A phenylalanine in a loop, flanked by glycine and glutamine and close to acidic helices, marks this site on a MerR-like DNA binding protein from Streptomyces. The binder is a nanobody. Every structure and effect here is predicted, and none is measured.

Target: MTAGPSAEQRTDDPIPALIAAAFDSTRRYPEHERFVEIDKLLREEIERLQIIARRMADRTPHRSYDWYRLVNAVDRADDACGFQLGTTLQAALQVSELARRVAELRQVTAP

Starting nanobody: QVQLVESGGGLVQPGGSLRLSCVDSRSITDYYGRNWYRQAPGKERELVAALTKSGTTRYADSVKGRFTISRDNAKNTVYLQMRDLKPEDTAVYYCNLVLRSRGGDNPWGQGTQVTVSS

Predicted starting complex, target first:
């Protein structure tokens, strides 16, 4: 772990930068190995957040508005993960979709 | 041992049909999707059809309306029904299982050759 300067004690959260890198990939295509890395990290974060979202849904009144928000975010993330990473444009669209699912999961699991 | 076994390839005339099968011998249920790819000589492996666990499908533009992906969960099998085959469909066809596990490589089959020729 590396320490940063002034406000770094708030978080060493890498996820916003990962999301930004995924969205930037549609403008400036990185190397294929970079797409593989972004894809892997986004899928890992989706799985982590899905565990949290499922636990929150278990504590949420069944079929309430909030329960559906959690369950639907988990399901949309499952569908986004069902495709193998492609190349160039397909890879950029794929990682952008995974990034949107991460952003959604972070929103619905926020305290 | 994870094994995906493709079958159903062969030699067919233009306009013909083939049905490819891919059996998962270990009956893996913890997956995100099952896909078909193809690779022609001198080309990159490309997505042909994908089927997510929820039933969402996607097709390459070059095969829409001609190919259909489907599954039989009781047989742990995914199918690719190919109709109106063209010489440009000639390739080795591979199936793929997209796992939920972060630590594993997604398994691929060994491939089945499809040759469309008069």
């Amino acid at each position: 772990m590396t320490a940063g300067p002034s406000a770094e004690q708030r978080t060493d959260d890498p996820i916003p930068a990962l999301i930004a890198a995924a969205f930037d990939s549609t403008r400036r295509y990185p190397e294929h190995e970079r797409f593989v890395e972004i894809d892997k990290l986004l899928r890992e974060e989706i799985e982590r957040l899905q565990i949290i979202a499922r636990r929150m849904a278990d504590r949420t009144p069944h079929r309430s508005y909030d329960w559906y928000r959690l369950v639907n975010a988990v399901d949309r993330a499952d569908d986004a993960c069902g495709f193998q990473l492609g190349t160039t444009l397909q890879a950029a669209l794929q990682v952008s979709e995974l990034a949107r699912r991460v952003a959604e999961l972070r929103q619905v699991t926020a305290p | 041992q994870v094994q995906l076994v493709e079958s159903g390839g062969g030699l067919v005339q233009p306009g013909g049909s083939l049905r490819l099968s891919c059996v998962d011998s270990r009956s893996i249920t913890d997956y995100y999707g099952r896909n078909w790819y193809r690779q022609a000589p001198g080309k990159e492996r490309e997505l042909v059809a994908a089927l997510t666990k929820s039933g969402t499908t996607r097709y390459a533009d070059s095969v829409k309306g001609r190919f259909t992906i489907s599954r039989d969960n009781a047989k742990n099998t995914v199918y690719l029904q190919m109709r109106d085959l063209k010489p440009e469909d000639t390739a080795v066809y591979y199936c793929n299982l997209v796992l939920r596990s972060r630590g594993g490589d997604n398994p691929w089959g060994q491939g089945t050759q499809v040759t469309v020729s008069s």

Numbering is sequential along each chain, with no antibody scheme. Residues are the binder's unless marked as the target's. The starting design is the first lead.

## Design 1

Problem: G33 in CDR1 only grazes target G82. After G33E, does predicted binding go down?

Solution: Yes, sharply, and no reliable pose emerges. Glutamate probably finds too little room against the target loop.

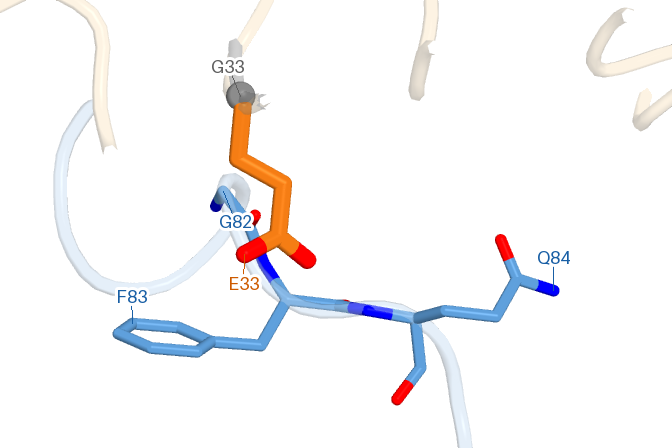
G33E overlaid on the earlier pose by target G82, F83 and Q84, with the old side chain gray, the new orange and the target blue. Here and below, any dashes link polar atoms that lie close in one sampled model; only those that persist from model to model count as bonds in the text.

## Design 2

Problem: S54 in CDR2 hydrogen-bonds to target D79. How should S54Y rank against the current lead in predicted binding?

Solution: Below it. Y54 bonds to target D78 instead. Despite new bonds elsewhere, Y32 and R102 lose their polar links to target E47, suggesting that the ring shifts the binder.

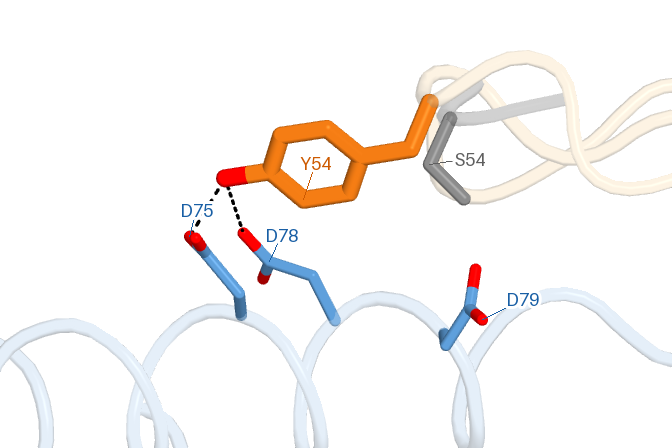
S54Y with target D75, D78 and D79.

## Design 3

Problem: R102 in CDR3 lies against target E44 and E47, forming a salt bridge with the latter. Does R102K leave predicted binding better or worse?

Solution: Neither; it looks about equal. K102 makes no lasting contact, so that bridge seems dispensable. The lead keeps R102.

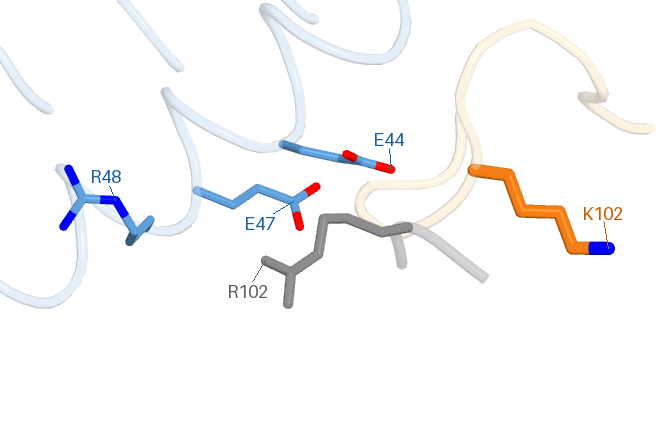
R102K with target E44, E47 and R48.

## Design 4

Problem: S54 bonds to target D79, while N96 in CDR3 hardly reaches target Q84. Does S54R/N96T leave predicted affinity intact?

Solution: It actually increases, and this becomes the lead. R54 forms salt bridges with target D75 and D79. T96 rests on and hydrogen-bonds to target Q84, whose backbone gains a bond from N35. Either mutation could be responsible.

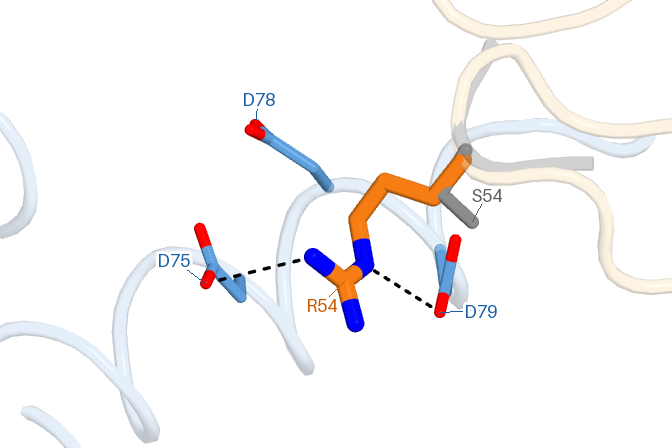
S54R with target D75, D78 and D79.

## Design 5

Problem: R54 now pairs with target D75 and D79. After R54S, does predicted binding fall?

Solution: No, it stays about level. Serine restores its hydrogen bond to target D79 and does about as well as the salt bridges, which points to N96T as the source of the previous gain. The lead retains R54.

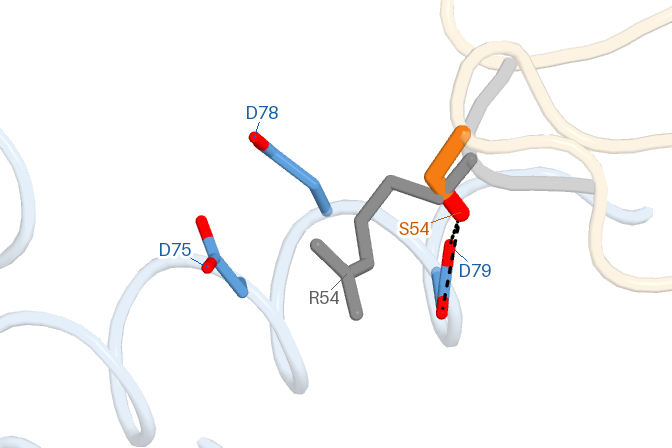
R54S with target D75, D78 and D79.

## Design 6

Problem: N35 in CDR1 bonds to the backbone of target G82 and Q84, and R58 in CDR2 leans on target F83. Where does N35K/R58Y rank in predicted binding?

Solution: Far below the lead, with no dependable pose. Long lysine may be unable to copy asparagine's close backbone bonds, but R58Y could equally be at fault.

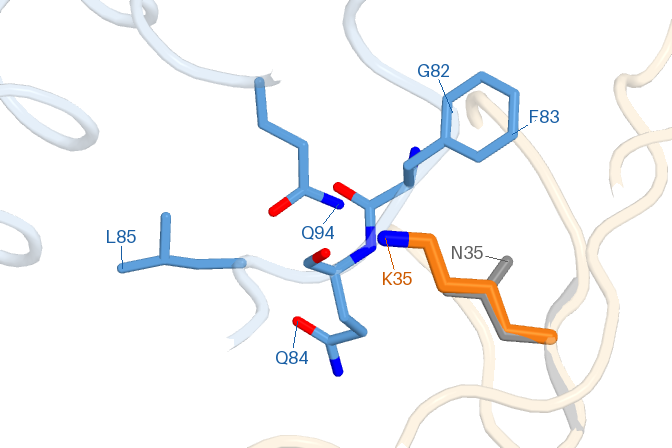
N35K overlaid on the earlier pose near target G82, F83 and Q84.

## Design 7

Problem: Y32 in CDR1 bonds to target E47 and covers target D78 and C81; G103 in CDR3 has no stable contact. Is Y32L/G103R predicted to bind better or worse?

Solution: Better, and both mutations carry forward. L32 keeps the packing without the hydrogen bond, while R103 stays off the target. Framework Y37 and L47 gain bonds to target G86 and Q90. Smaller leucine may let the binder settle, though the two effects are not separated.

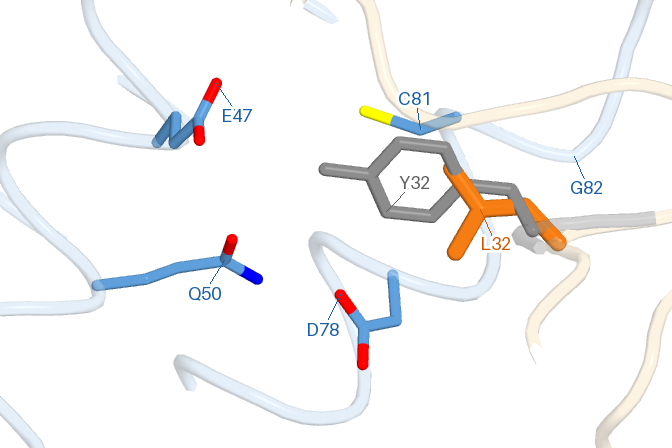
Y32L with target E47, D78 and C81.

## Design 8

Problem: R100 in CDR3 forms a salt bridge with target D78, but sits near the like charge of target R54. Does R100V preserve predicted affinity?

Solution: No, it drops. Valine makes no sustained contact, and Y37 loses target G86. The bridge apparently outweighs the repulsion.

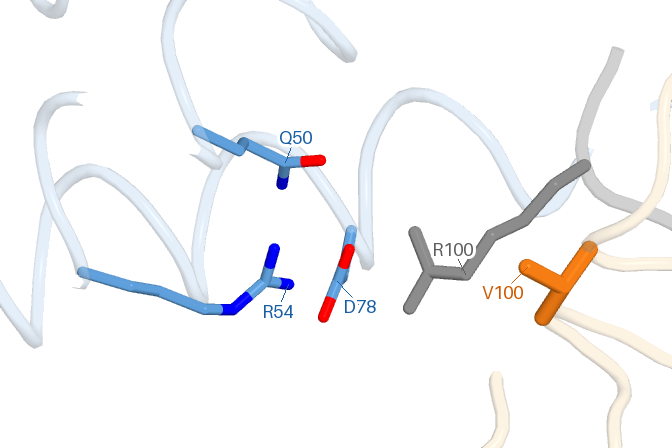
R100V with target Q50, R54 and D78.

## Design 9

Problem: T52 in CDR2 bonds to target D79 and touches target F83. After T52L, does predicted binding decline?

Solution: No, it rises, giving a new lead. L52 spans target D79, G82 and F83, and neighboring K53 gains a salt bridge to target D78. The broader nonpolar fit and this bridge probably repay the lost hydrogen bonds.

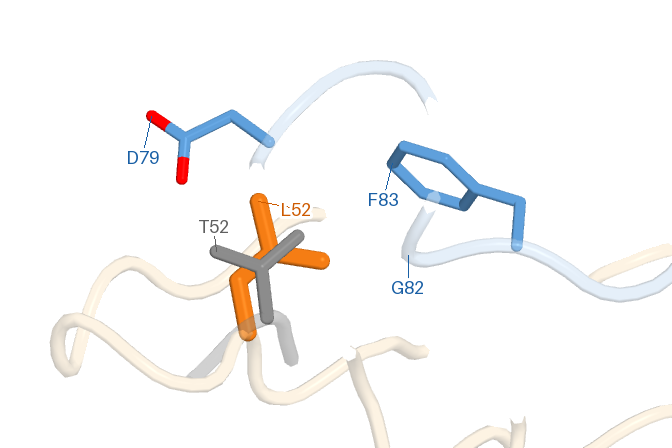
T52L with target D79, G82 and F83.

## Design 10

Problem: R58 rests against target F83. How should R58I rank in predicted binding?

Solution: Far below the lead. I58 still touches target F83, and the packing lost at binder E44 and K53 hardly explains so large a fall. Arginine may offer the ring a cation–π interaction that isoleucine cannot.

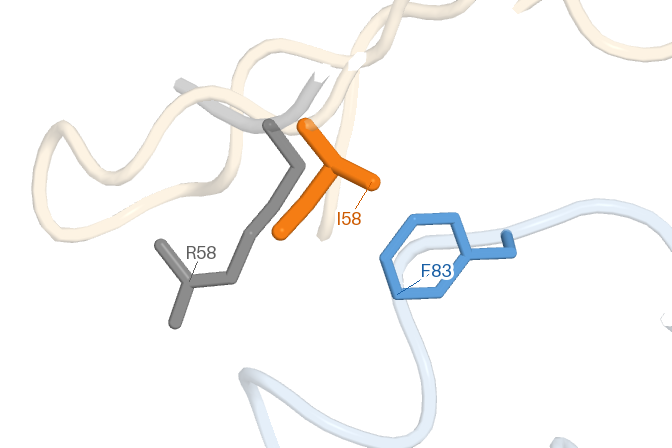
R58I with target F83.

## Design 11

Problem: T56 in CDR2 no longer holds the target, while T96 rests on and bonds to target Q84. Does T56S/T96N make predicted binding better or worse?

Solution: Worse. S56 stays free and N96 keeps both interactions, but N35 loses its bond to the backbone of target Q84, and L52 leaves target G82. The fit seems looser, through either mutation.

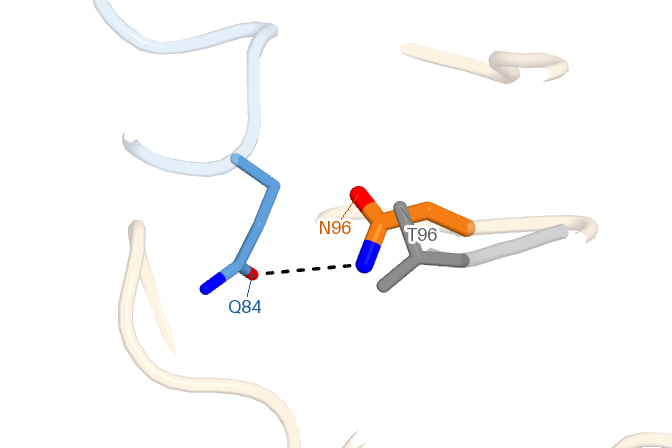
T96N with target Q84.

## Design 12

Problem: V98 in CDR3 nestles against target G82, F83 and Q84. Does predicted affinity survive V98Y?

Solution: No, it drops steeply. Y98 leaves all three for target R43. The ring is probably too large for the space valine fills.

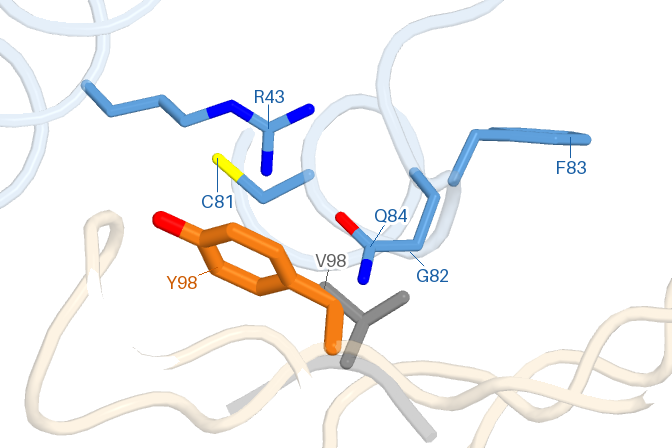
V98Y with target R43, G82, F83 and Q84.

## Design 13

Problem: L52 and V98 both touch target G82 and F83. After L52F/V98D, does predicted binding go down?

Solution: Yes, greatly, and no convincing pose remains. Crowding by phenylalanine, burial of aspartate's charge, or both could be the cause.

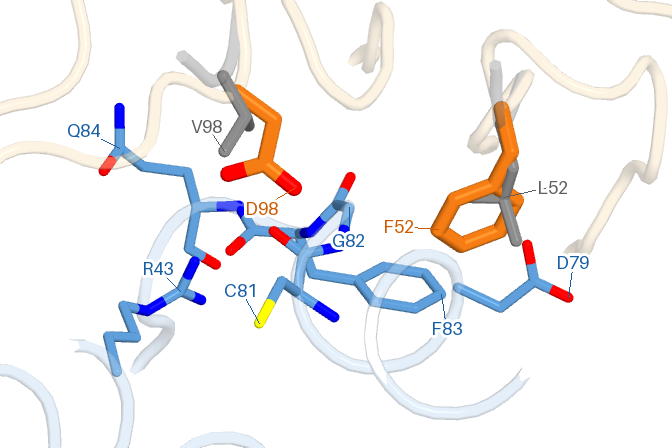
L52F/V98D overlaid on the earlier pose near target D79, G82, F83 and Q84.

## Design 14

Problem: G33 just brushes target G82, and S101 in CDR3 bonds to target E47. Where does G33S/S101T rank in predicted binding?

Solution: Below the lead. T101 loses its contact. S33 bonds to the backbone of target G82, but N35 and Y37 lose their bonds to that loop's backbone. Even serine may crowd the loop, although S101T could contribute.

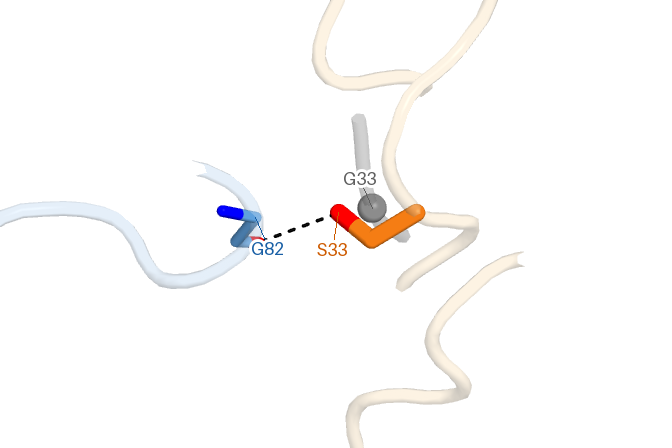
G33S with target G82.

## Design 15

Problem: L32 covers target D78 and C81, and binder R54 pairs with target D75 and D79. Is L32Y/R54S predicted to bind better or worse?

Solution: Much worse, although Y32 regains its bond to target E47 and S54 bonds to target D79. Since R54S was neutral earlier, tyrosine's bulk is the likelier cause.

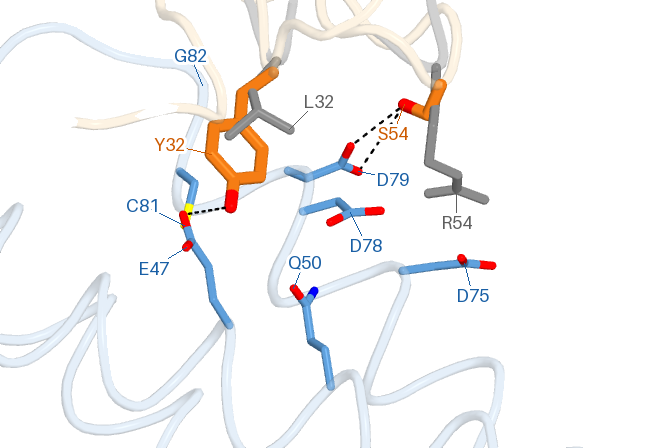
L32Y/R54S with target E47, D75, D78, D79 and C81.

## Design 16

Problem: T96 both touches and hydrogen-bonds to target Q84. Does T96N alone leave predicted affinity intact?

Solution: No, it drops. N96 scarcely reaches target Q84, and the N35 and L52 contacts lost in design 11 disappear again. Threonine's compact, branched shape probably helps seat the target loop.

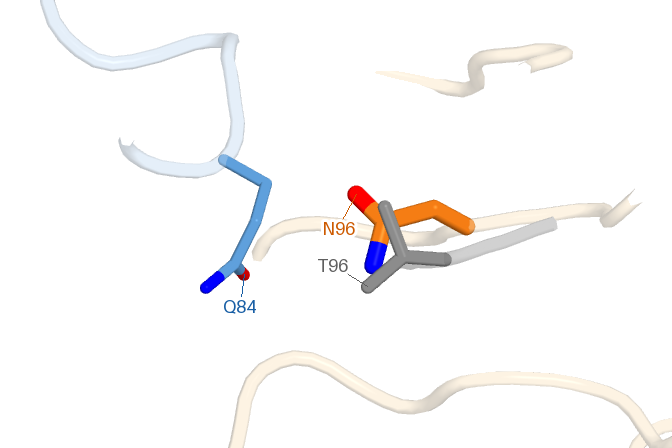
T96N with target Q84.

## Design 17

Problem: Binder R54 still bridges to target D75 and D79. After R54S alone on the current lead, does predicted binding fall?

Solution: No, it rises, and this becomes the lead. Target D79 now takes hydrogen bonds from the S54 side chain and the backbones of K53 and S54. The same mutation was neutral before L32, L52 and R103 arrived, so its value seems to depend on context. The result also implicates L32Y in design 15.

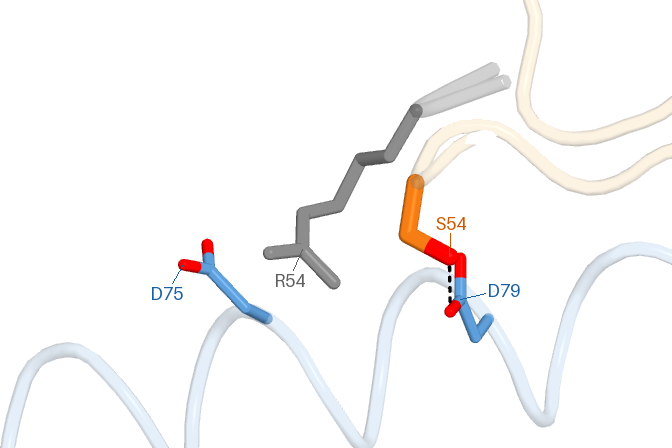
R54S with target D75 and D79.

## Design 18

Problem: L52 lies across target D79, G82 and F83. How should L52Y rank in predicted binding?

Solution: Far below the lead. Y52 loses target F83, and the bonds from K53 to target D79 and from T96 to target Q84 vanish. The ring probably pries the surfaces apart.

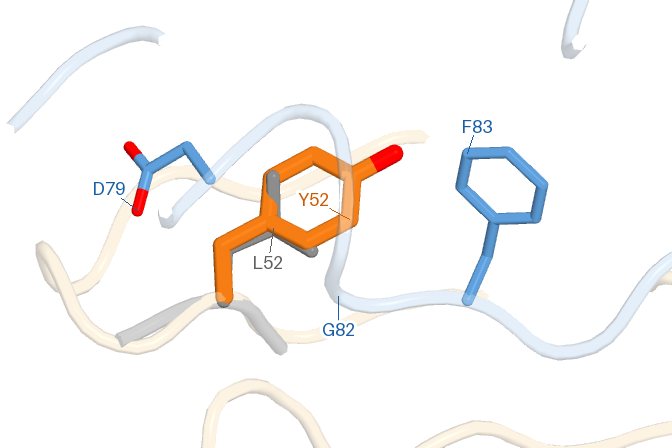
L52Y with target D79, G82 and F83.

## Design 19

Problem: L32 sits on target D78 and C81, while R102 now touches target R43 and bonds to the backbone of target K40. Does L32I/R102L leave predicted binding better or worse?

Solution: Worse. I32 trades target D78 for target G82, and L102 makes no lasting contact. Isoleucine's earlier branching or the lost arginine contacts could each account for it.

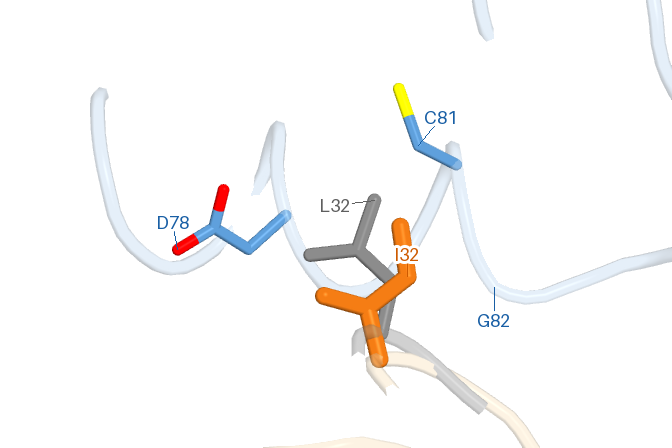
L32I with target D78, C81 and G82.

## What this target wants

Design 17 is the best overall. It carries Y32L, T52L, N96T and G103R, has a confidently modelled interface, and is predicted to bind far better than the start.

Final nanobody: QVQLVESGGGLVQPGGSLRLSCVDSRSITDYLGRNWYRQAPGKERELVAALLKSGTTRYADSVKGRFTISRDNAKNTVYLQMRDLKPEDTAVYYCTLVLRSRRGDNPWGQGTQVTVSS

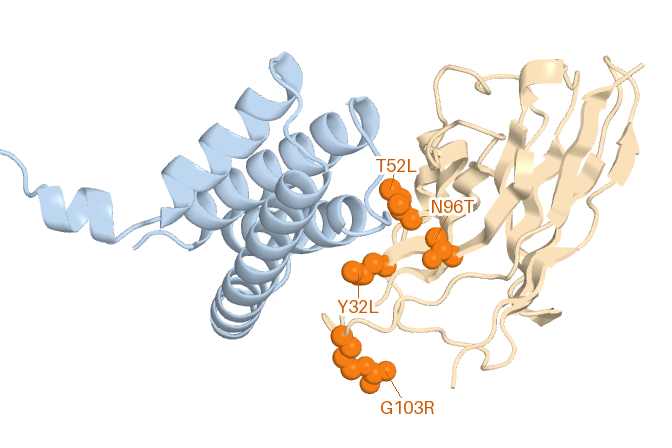
The final complex, with the target pale blue, the binder pale orange and side chains that differ from the start as orange spheres.

The predictions favor a close fit around target G82, F83 and Q84. Leucine at 52 and valine at 98 supply nonpolar packing, arginine at 58 lies on the phenylalanine, and threonine at 96 holds the glutamine. N35 and Y37 bond to the loop's backbone, and glycine at 33 leaves it room.

On the adjoining acidic helix, they favor leucine at 32 against target D78 and C81, positive K53 and R100 paired with target D78, and a small serine at 54 bonding to target D79. The contribution of R103 remains unknown.

They disfavor tyrosine at 32, 52, 54 or 98, glutamate at 33, isoleucine at 58 and valine at 100. An added hydrogen bond or salt bridge does not reliably improve predicted binding here; side-chain size and fit appear to matter more.